# Shaping a minibinder against 7-cyano-7-deazaguanine reductase

The target was the NADPH-dependent 7-cyano-7-deazaguanine reductase of *Caldanaerobacter subterraneus* subsp. *tengcongensis*.

Target sequence: MTDKYKERRFDIYGYEKIDKEVLESIEYEYPEKNTIVEYITDEFSSVCPWTGLPDNAKLTIRYIPHKKLVELKSLKYYLTSYRNVGILQEHAINRILDDLVEFLQPKFMEIIGEFQERGGIATRIIARYEKEEY

Starting minibinder, 93 residues: DIDRFVQFFFDKDGKLIMMNLVSHEELSDEEIDEFYKKAQKHLGTDDVTLDLFVGFDPYNGNKPRVILRIMLDGADENDVYGLPVIISYEDLQ

In silico complex, binder last:
């Protein structure tokens, strides 16, 4: 019996697998403008620590850049690093906000996570940062 | 709270397709075999896949936590509909 699962052992990773160090930026030439940039992906996934089931979501990242734009390939790698990480949905969205705000120092950022419906209930999580200094 | 508990997962038609044994302690070979046989009985078939997930409990100081999953062959974890039914392991017949 125990030999049967030796090949089917899977780790649900901790937060150390989230790779914010992969993030790269591009200098933004219009720091004085209030242009809204919005990135959308349907491919976000993490793991529910209660059940081991995937928490799949549509993720919207909306921000008003100051001096930096996030480089898109690096953003994809960063978001992909959440796969197989055991994290509550609300914690994932807030962590993405915190990591991106720290890295980019935007004027405004909003992360919207729309998680897959479970039993007729869909979860939509909105985390927002506004630079108080405006 | 309960050191060990069982989660029952159903598809949209109400069919039981997956069972988890969740434990904060390592499972012995005997414990794994016992749960596997009970899960086959509840699922109604010997045609099941056993997976072991090792992770952490965010509600209990991120202490290690093991999830032993028994799923019907051919079922997909995305077929799970709704919230699991949960009982303590000692109540599993």
């Amino acid at each position: 019996m125990t030999d049967k699962y030796k090949e089917r052992r899977f780790d649900i990773y901790g937060y150390e697998k989230i790779d914010k160090e992969v993030l790269e930026s591009i200098e933004y030439e219009y720091p004085e403008k209030n242009t809204i940039v919005e990135y959308i992906t349907d491919e976000f996934s993490s793991v529910c620590p209660w059940t081991g089931l995937p928490d799949n979501a549509k993720l919207t990242i909306r921000y008003i850049p100051h001096k930096k734009l996030v480089e898109l390939k690096s953003l994809k790698y960063y978001l992909t690093s959440y796969r197989n990480v055991g994290i509550l949905q609300e914690h994932a969205i807030n962590r993405i906000l915190d990591d991106l705000v720290e890295f980019l120092q935007p004027k405004f950022m909003e992360i919207i996570g729309e998680f897959q419906e479970r039993g007729g209930i869909a979860t939509r999580i909105i985390a927002r940062y506004e630079k108080e200094e405006y | 709270d309960i050191d060990r508990f069982v989660q029952f997962f159903f598809d949209k038609d109400g069919k039981l397709i997956m069972m988890n044994l969740v434990s904060h302690e390592e499972l012995s070979d005997e414990e794994i075999d016992e749960f596997y046989k009970k899960a086959q009985k509840h699922l109604g078939t010997d045609d099941v896949t056993l997976d072991l997930f090792v992770g952490f409990d965010p509600y209990n100081g991120n202490k290690p936590r093991v999830i032993l999953r028994i799923m019907l062959d051919g079922a997909d974890e995305n077929d799970v509909y709704g919230l699991p039914v949960i009982i303590s392991y000692e109540d599993l017949q």

The site comprised the target's N-terminal segment (Met1 to Arg8), the following strand (Arg9 to Ile12), a largely nonpolar stretch from Pro49 to Pro54, and loops around Leu88 and Gly119. All structures and binding outcomes described here were computed, not measured. Each round applied one or more replacements to the best design so far.

## The flanks and the target's Trp50 loop

Round 1 combined D33E and G82W. The binder's Asp33, in helix 1, had no steady target contact, while its Gly82 grazed target Arg118 and Gly119. Bearing both replacements, the binder was predicted to bind more strongly, and both were kept. Glu33 only brushed target Thr2, but Trp82 rested on target Gly119, and the adjacent binder Tyr81 gained packing and hydrogen bonding with target Glu117. Fuller coverage of that loop may have helped, although neither replacement was tested alone.

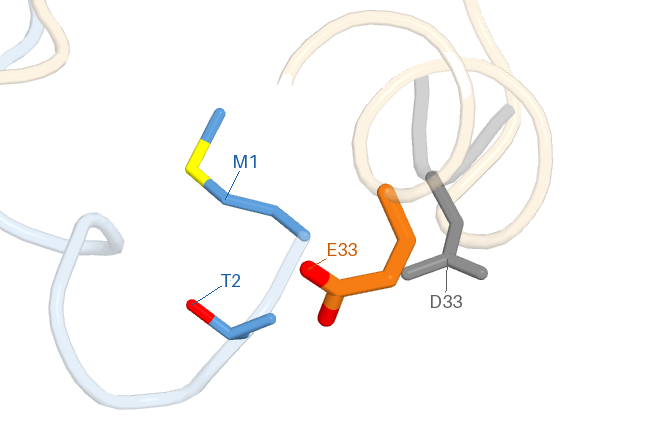
D33E beside target Met1 and Thr2, with the old side chain gray, the new one orange and target residues blue. Only one of the repeated predictions is pictured each time, with dashes for its possible hydrogen bonds; the text counts only contacts that most of the models share.

Round 2 introduced R65I in strand 4, where the arginine had lain against target Trp50 and hydrogen-bonded to the backbone of target Pro49. The complex was expected to form more readily, and Ile65 was carried forward. It touched both residues only lightly, so contacts did not explain the gain. A β-branched side chain may have suited the strand better than a long, flexible one.

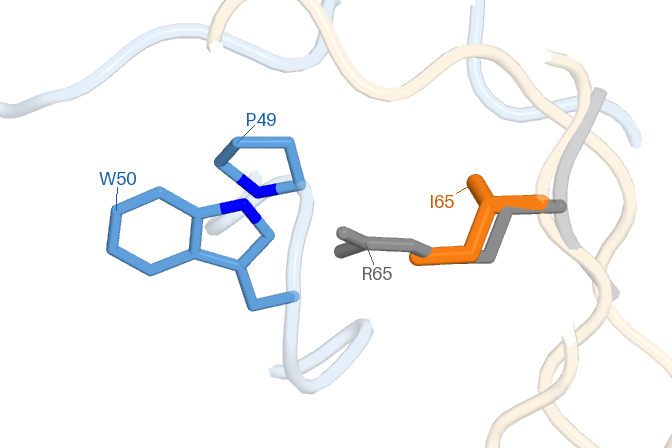
R65I beside target Pro49 and Trp50.

Round 3 brought together Q40A, T45S and E77D. Of the original binder residues, only Glu77 steadily met the target, at Pro54. In the prediction, the variant merely matched the best design so far and was set aside. Asp77 preserved both the charge and the contact, while Ala40 and Ser45 stayed out of the interface.

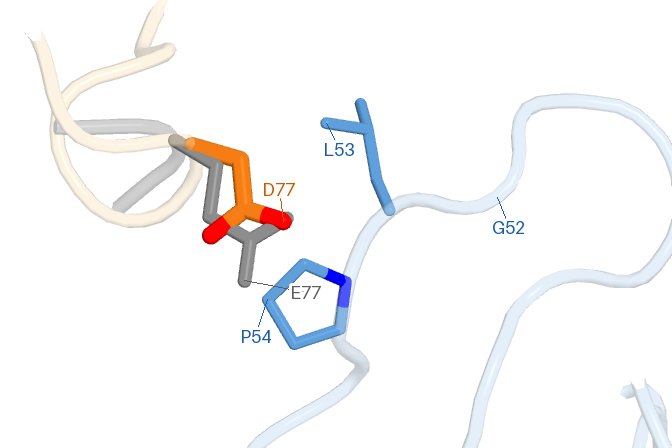
E77D near target Gly52, Leu53 and Pro54.

## The paired strands and their surroundings

Round 4 made F53K and F56Y in binder strand 3, which paired with the target's strand through backbone hydrogen bonds. Phe53 had covered target Phe10 and Ile12, and Phe56 had skimmed target Ile12 and Pro49. The modelled variant looked neither better nor worse than the best design so far and was not adopted. Lys53 retained only the Ile12 contact, whereas Tyr56 reached target Gly14 and Tyr15 and hydrogen-bonded to the backbone of target Gly86. Gains and losses may have cancelled.

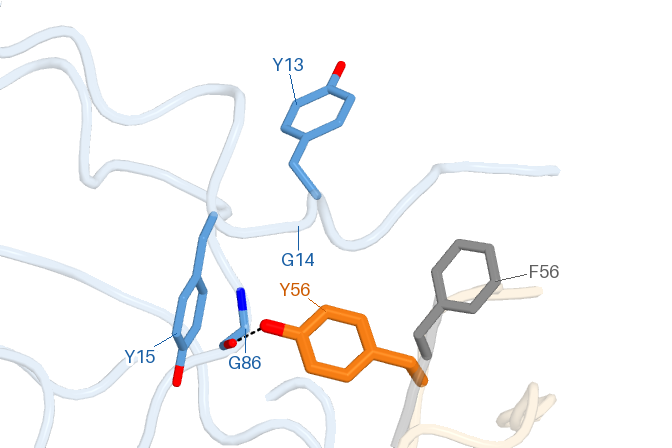
F56Y with target Tyr13, Gly14, Tyr15 and Gly86.

Round 5 tested G44E and I86T, at binder positions lacking steady target contact. Modelling suggested that the binder retained its affinity, and neither was kept. The new side chains did not engage the target either, which probably explained the indifference.

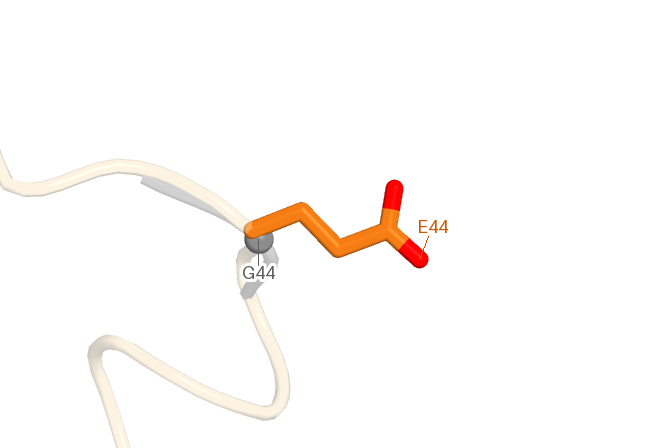
G44E, with no target residue close enough to be drawn.

Round 6 combined E33Q, Y36M and V54Y. Binder Glu33 and Tyr36 had touched target Met1, while Val54 had rested on target Arg9 and paired with the backbone of Phe10 and Ile12. With these replacements, the binder was predicted to bind less strongly, and they were dropped. Tyr54 kept the pairing and reached Met1, and Gln33 hydrogen-bonded to target Tyr5, but Met36 made no steady contact. Binder Phe53 and Tyr59 also parted from target Ile12 and Leu88, respectively. The larger ring may have shifted nearby packing, though its effect was not isolated.

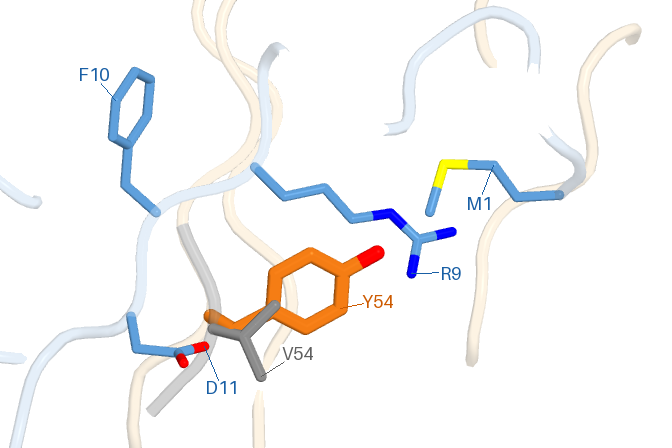
V54Y with target Met1, Arg9, Phe10 and Asp11.

Round 7 introduced F9L, F56K and N62D. Binder Phe9 had leaned on target Thr51 and Leu53, Phe56 had grazed target Ile12 and Pro49, and Asn62 had no steady partner. The complex was predicted to form more readily, and all three were retained. The new residues contributed little contact: Leu9 brushed Leu53, Lys56 brushed Pro49, and Asp62 remained unengaged. Elsewhere, binder Asp29 hydrogen-bonded to target Thr2, and Glu33 engaged target Lys4 and Tyr5. The benefit may have been indirect, and could not be assigned to any one replacement.

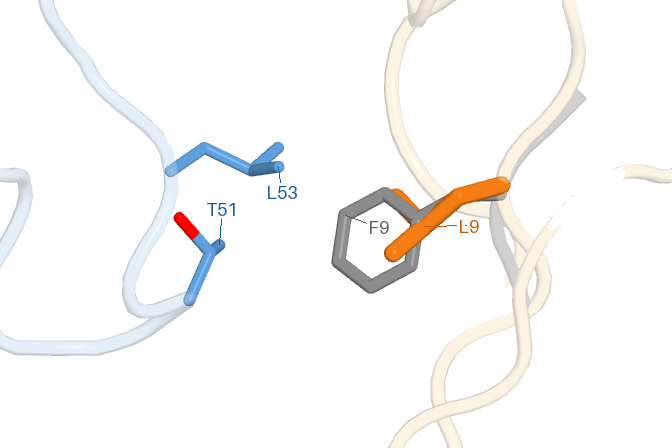
F9L beside target Thr51 and Leu53.

Round 8 made D29S, L52D and D57M. Binder Asp29 and Asp57 had hydrogen-bonded to target Thr2 and Trp50, respectively, while Leu52 had touched target Met1 and paired with the backbone of Arg8 and Phe10. The best design so far remained the better predicted binder by a wide margin. Ser29 lay against Met1 and Met57 against target Pro49 and Trp50, without the former hydrogen bonds. Asp52 kept the pairing but touched target Arg9 instead of Met1. Aspartate is a poor strand former and costly to bury, making it a plausible but unproven cause.

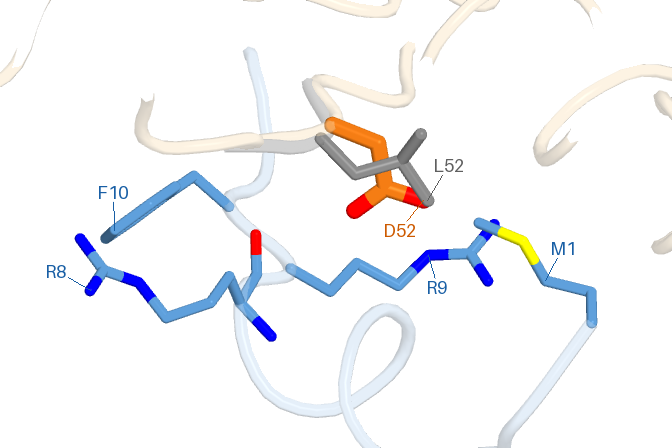
L52D with target Met1, Arg8, Arg9 and Phe10.

## The aromatic pocket and the target's N-terminal segment

Round 9 tested Y59N alone. The binder's tyrosine had nestled among target Pro49, Trp50, Leu88 and His91, hydrogen-bonding to Tyr15, His91 and the Leu88 backbone. In the model, the variant looked like a worse binder and was discarded. Asn59 barely reached Trp50 and Leu88, and binder Asp57 lost its hydrogen bond to Trp50. The pocket apparently favored a ring for packing together with a polar tip, and asparagine offered neither the bulk nor the reach.

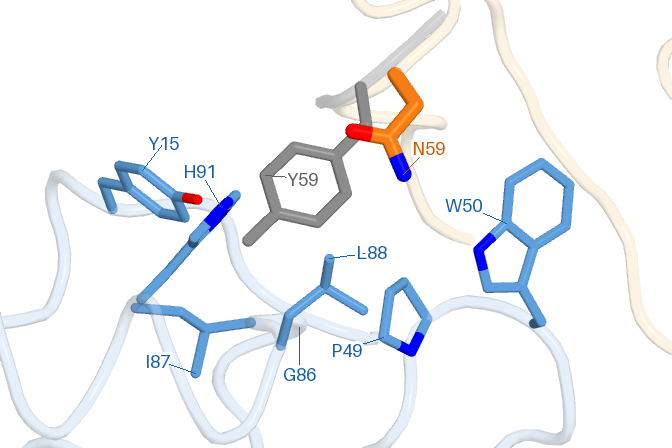
Y59N among target Tyr15, Pro49, Trp50, Gly86, Ile87, Leu88 and His91.

Round 10 paired E33W with V80Q. Binder Glu33 had formed a salt bridge with target Lys4 and a hydrogen bond with Tyr5, while Val80 had touched target Leu53 and bonded through its backbone to target Arg118. Modelling suggested that the binder lost affinity, and the pair was not kept. Trp33 spread over target Met1, Thr2 and Tyr5, and Gln80 added hydrogen bonding to Arg118. However, binder Asp29 left Thr2, and Leu50 lost its backbone bond to target Arg8. The new contacts seemingly did not repay those displaced.

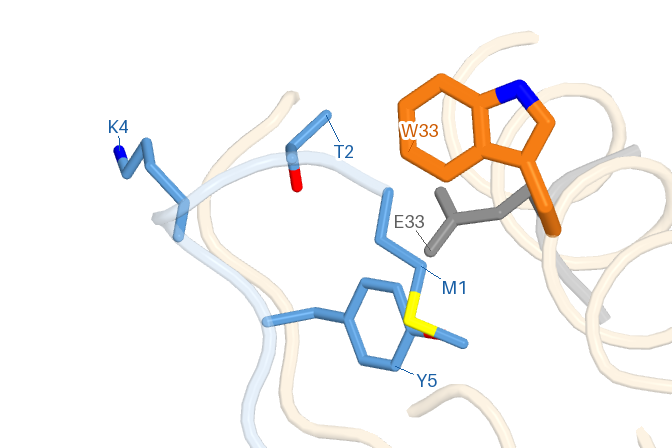
E33W near target Met1, Thr2, Lys4 and Tyr5.

Round 11 introduced Q7W, D29W and E33W. Binder Gln7 had hydrogen-bonded to the backbone of target Trp50, Asp29 had held target Thr2, and Glu33 had held target Lys4 and Tyr5. Bearing these tryptophans, the binder was predicted to bind far less strongly, and they were rejected. Trp7 lay on target Trp50 and Thr51 without the hydrogen bond, Trp29 grazed Thr2, and Trp33 found no steady partner. Binder Asn20 also lost its bond to the Thr51 backbone. Together, the rings probably sacrificed well-placed polar contacts for little useful packing.

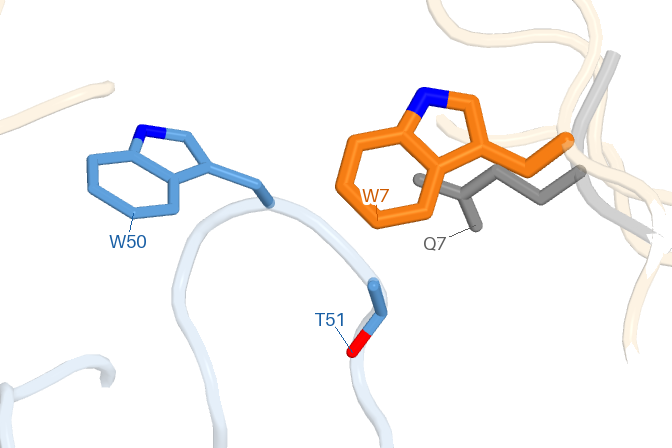
Q7W beside target Trp50 and Thr51.

Round 12 made L50E, replacing a leucine that had rested on target Tyr5 and bonded through its backbone to target Arg8. The complex was expected to form less readily, so leucine stayed. Glu50 still touched Tyr5, hydrogen-bonded to it and formed a salt bridge with Arg8, but binder Asp29 and Glu33 lost their polar links to the target's N-terminal segment. The cost of stripping water from a carboxylate beside an aromatic ring may have outweighed the new bonds.

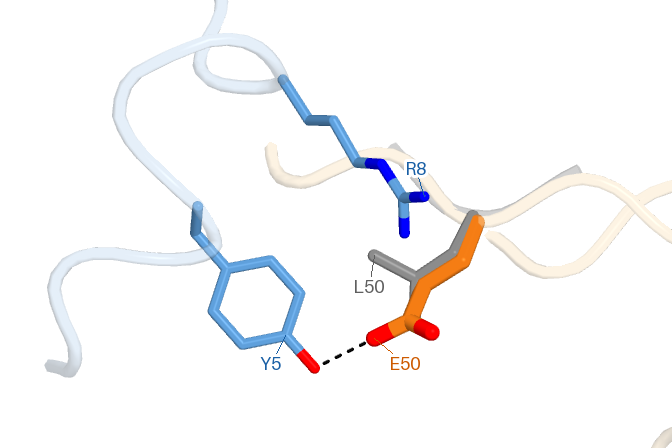
L50E beside target Tyr5 and Arg8.

## The target's Trp50 backbone and the interface margins

Round 13 combined Q7Y and R69L. Binder Gln7 and Arg69 had hydrogen-bonded to the target backbone at Trp50 and Gly52, respectively. The best design so far was predicted to be much the better binder and was retained. The variant could not be placed reliably on the target, so its contacts could not be read. Removing both polar side chains may have loosened the hold on this stretch.

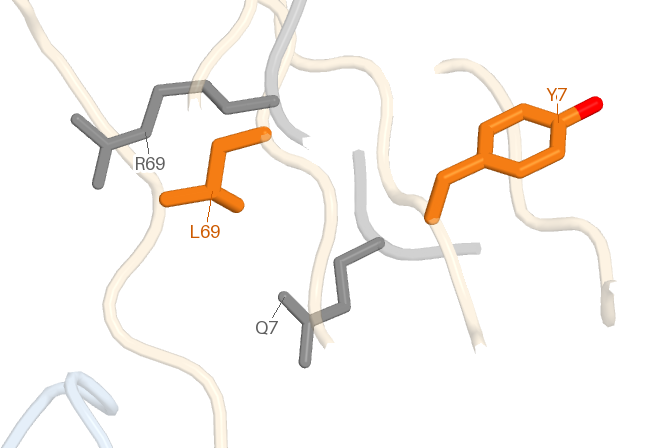
R69L and Q7Y, with the old binder laid onto the new pose and no target residue close enough to be drawn.

Round 14 tested E33I alone, replacing the glutamate that engaged target Lys4 and Tyr5. The modelled variant looked neither stronger nor weaker, and Glu33 stayed. Ile33 settled against target Met1 and Thr2, while binder Asp29 switched from Thr2 to target Tyr5 and Lys6. This segment apparently accepted alternative arrangements, so losing the Glu33 contacts was unlikely by itself to explain the earlier setbacks.

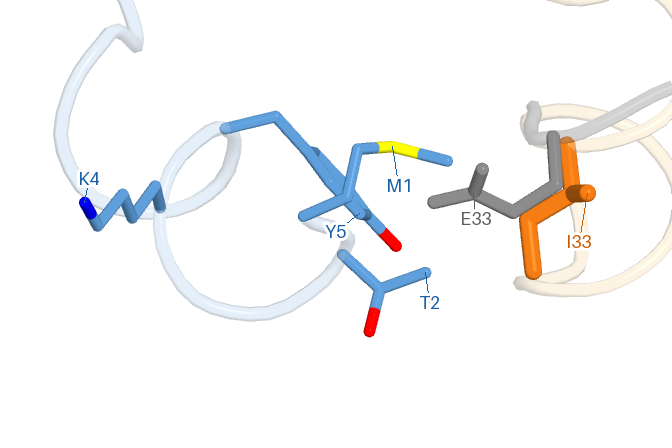
E33I near target Met1, Thr2, Lys4 and Tyr5.

Round 15 paired I65K with L83F. Binder Ile65 by then rested on target Trp50, and Leu83 skimmed target Gly119. Modelling suggested that affinity was retained, and the pair was not adopted. Lys65 hydrogen-bonded to the backbone of target Pro49, as arginine once had, and Phe83 covered target Arg118, Gly119 and Ile121. Meanwhile, binder Asp57 lost its bond to Trp50, and Tyr59 parted from target His91. A gain at one position may have masked a loss at the other.

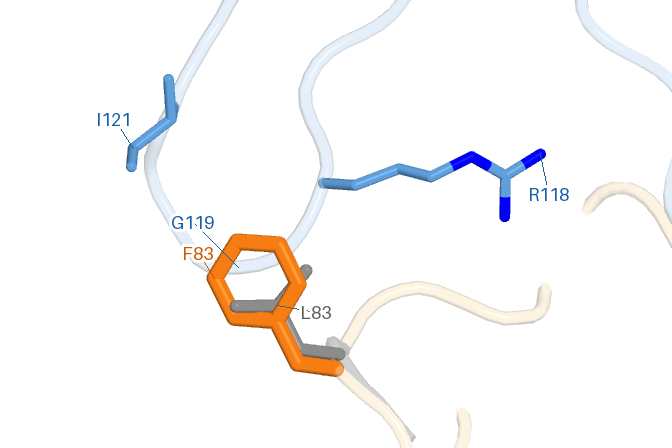
L83F with target Arg118, Gly119 and Ile121.

Round 16 made Q7Y alone, at the glutamine bonded to the backbone of target Trp50. Bearing it, the binder was predicted to bind less strongly, and Gln7 was kept. Tyr7 lay against target Thr51 but, like tryptophan, lacked the hydrogen bond, suggesting that packing was a poor substitute. The decline was smaller than in round 13, implying that R69L had added to the harm there.

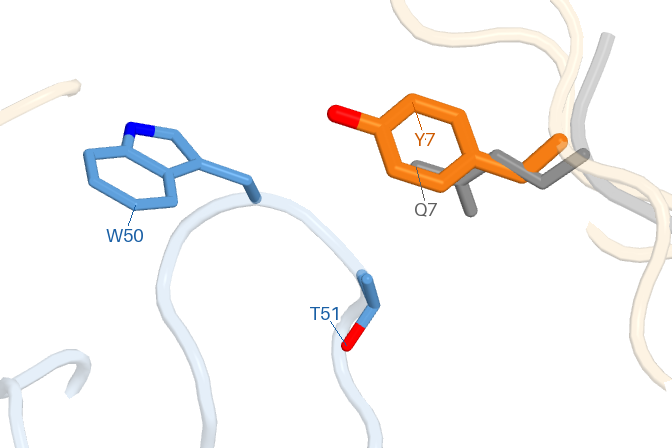
Q7Y beside target Trp50 and Thr51.

Round 17 introduced L50D at the leucine that contacted target Tyr5 and Arg8. The complex was predicted to form less readily, and the replacement was dropped. Asp50 touched and hydrogen-bonded to Tyr5 and formed a salt bridge with target Lys4, but the backbone bond to Arg8 disappeared. Binder Glu33 lost its own bridge to Lys4, and Asp29 left target Thr2. Both acids thus pointed to a preference for a nonpolar side chain here.

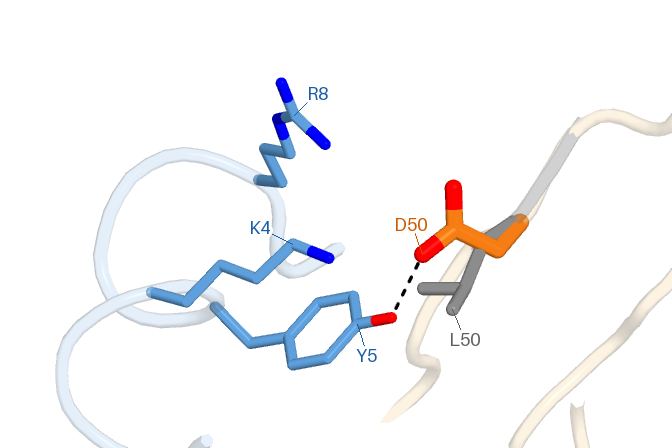
L50D with target Lys4, Tyr5 and Arg8.

## The interface as a whole

The best design overall emerged from round 7 and carried F9L, D33E, F56K, N62D, R65I and G82W. It was predicted to bind far better than the starting design, with moderate confidence in the modelled interface.

Final sequence: DIDRFVQFLFDKDGKLIMMNLVSHEELSDEEIEEFYKKAQKHLGTDDVTLDLFVGKDPYNGDKPIVILRIMLDGADENDVYWLPVIISYEDLQ

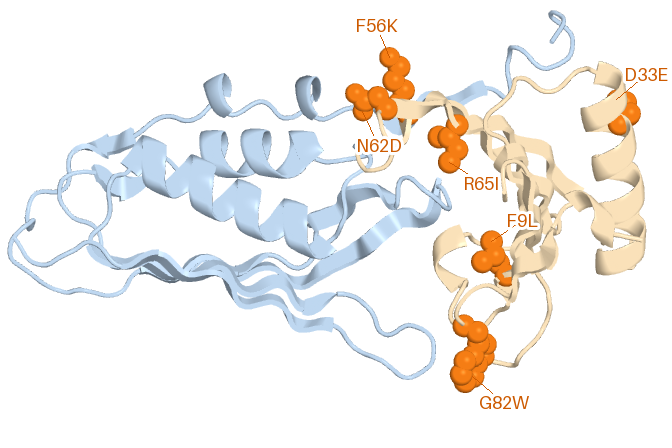
The final complex, with the target pale blue, the binder pale orange and side chains that differ from the start as orange spheres.

The predictions favored a binder whose Leu52 and Val54 paired with the target backbone from Arg8 to Ile12, flanked by nonpolar Leu50 against target Tyr5 and by Tyr59 in the pocket between target Trp50 and His91. Along target Trp50 to Gly52, they favored hydrogen-bonding side chains: most clearly binder Gln7, probably Arg69, and possibly Asn20 and Asp57. Isoleucine was preferred to arginine at binder position 65. Binder Tyr81 and Trp82 covered the target's Gly119 loop, although their individual contributions were not isolated, and binder position 33 accepted either glutamate or isoleucine.

The predictions disfavored acids at binder position 50, a short polar residue at 59 and aromatic rings at 7. Combinations containing Asp52, Tyr54 or tryptophans in helix 1 also fared poorly. Added bulk or a new salt bridge was no assurance of better predicted binding, particularly when it displaced an existing hydrogen bond to the target's backbone or nonpolar packing against its aromatic rings.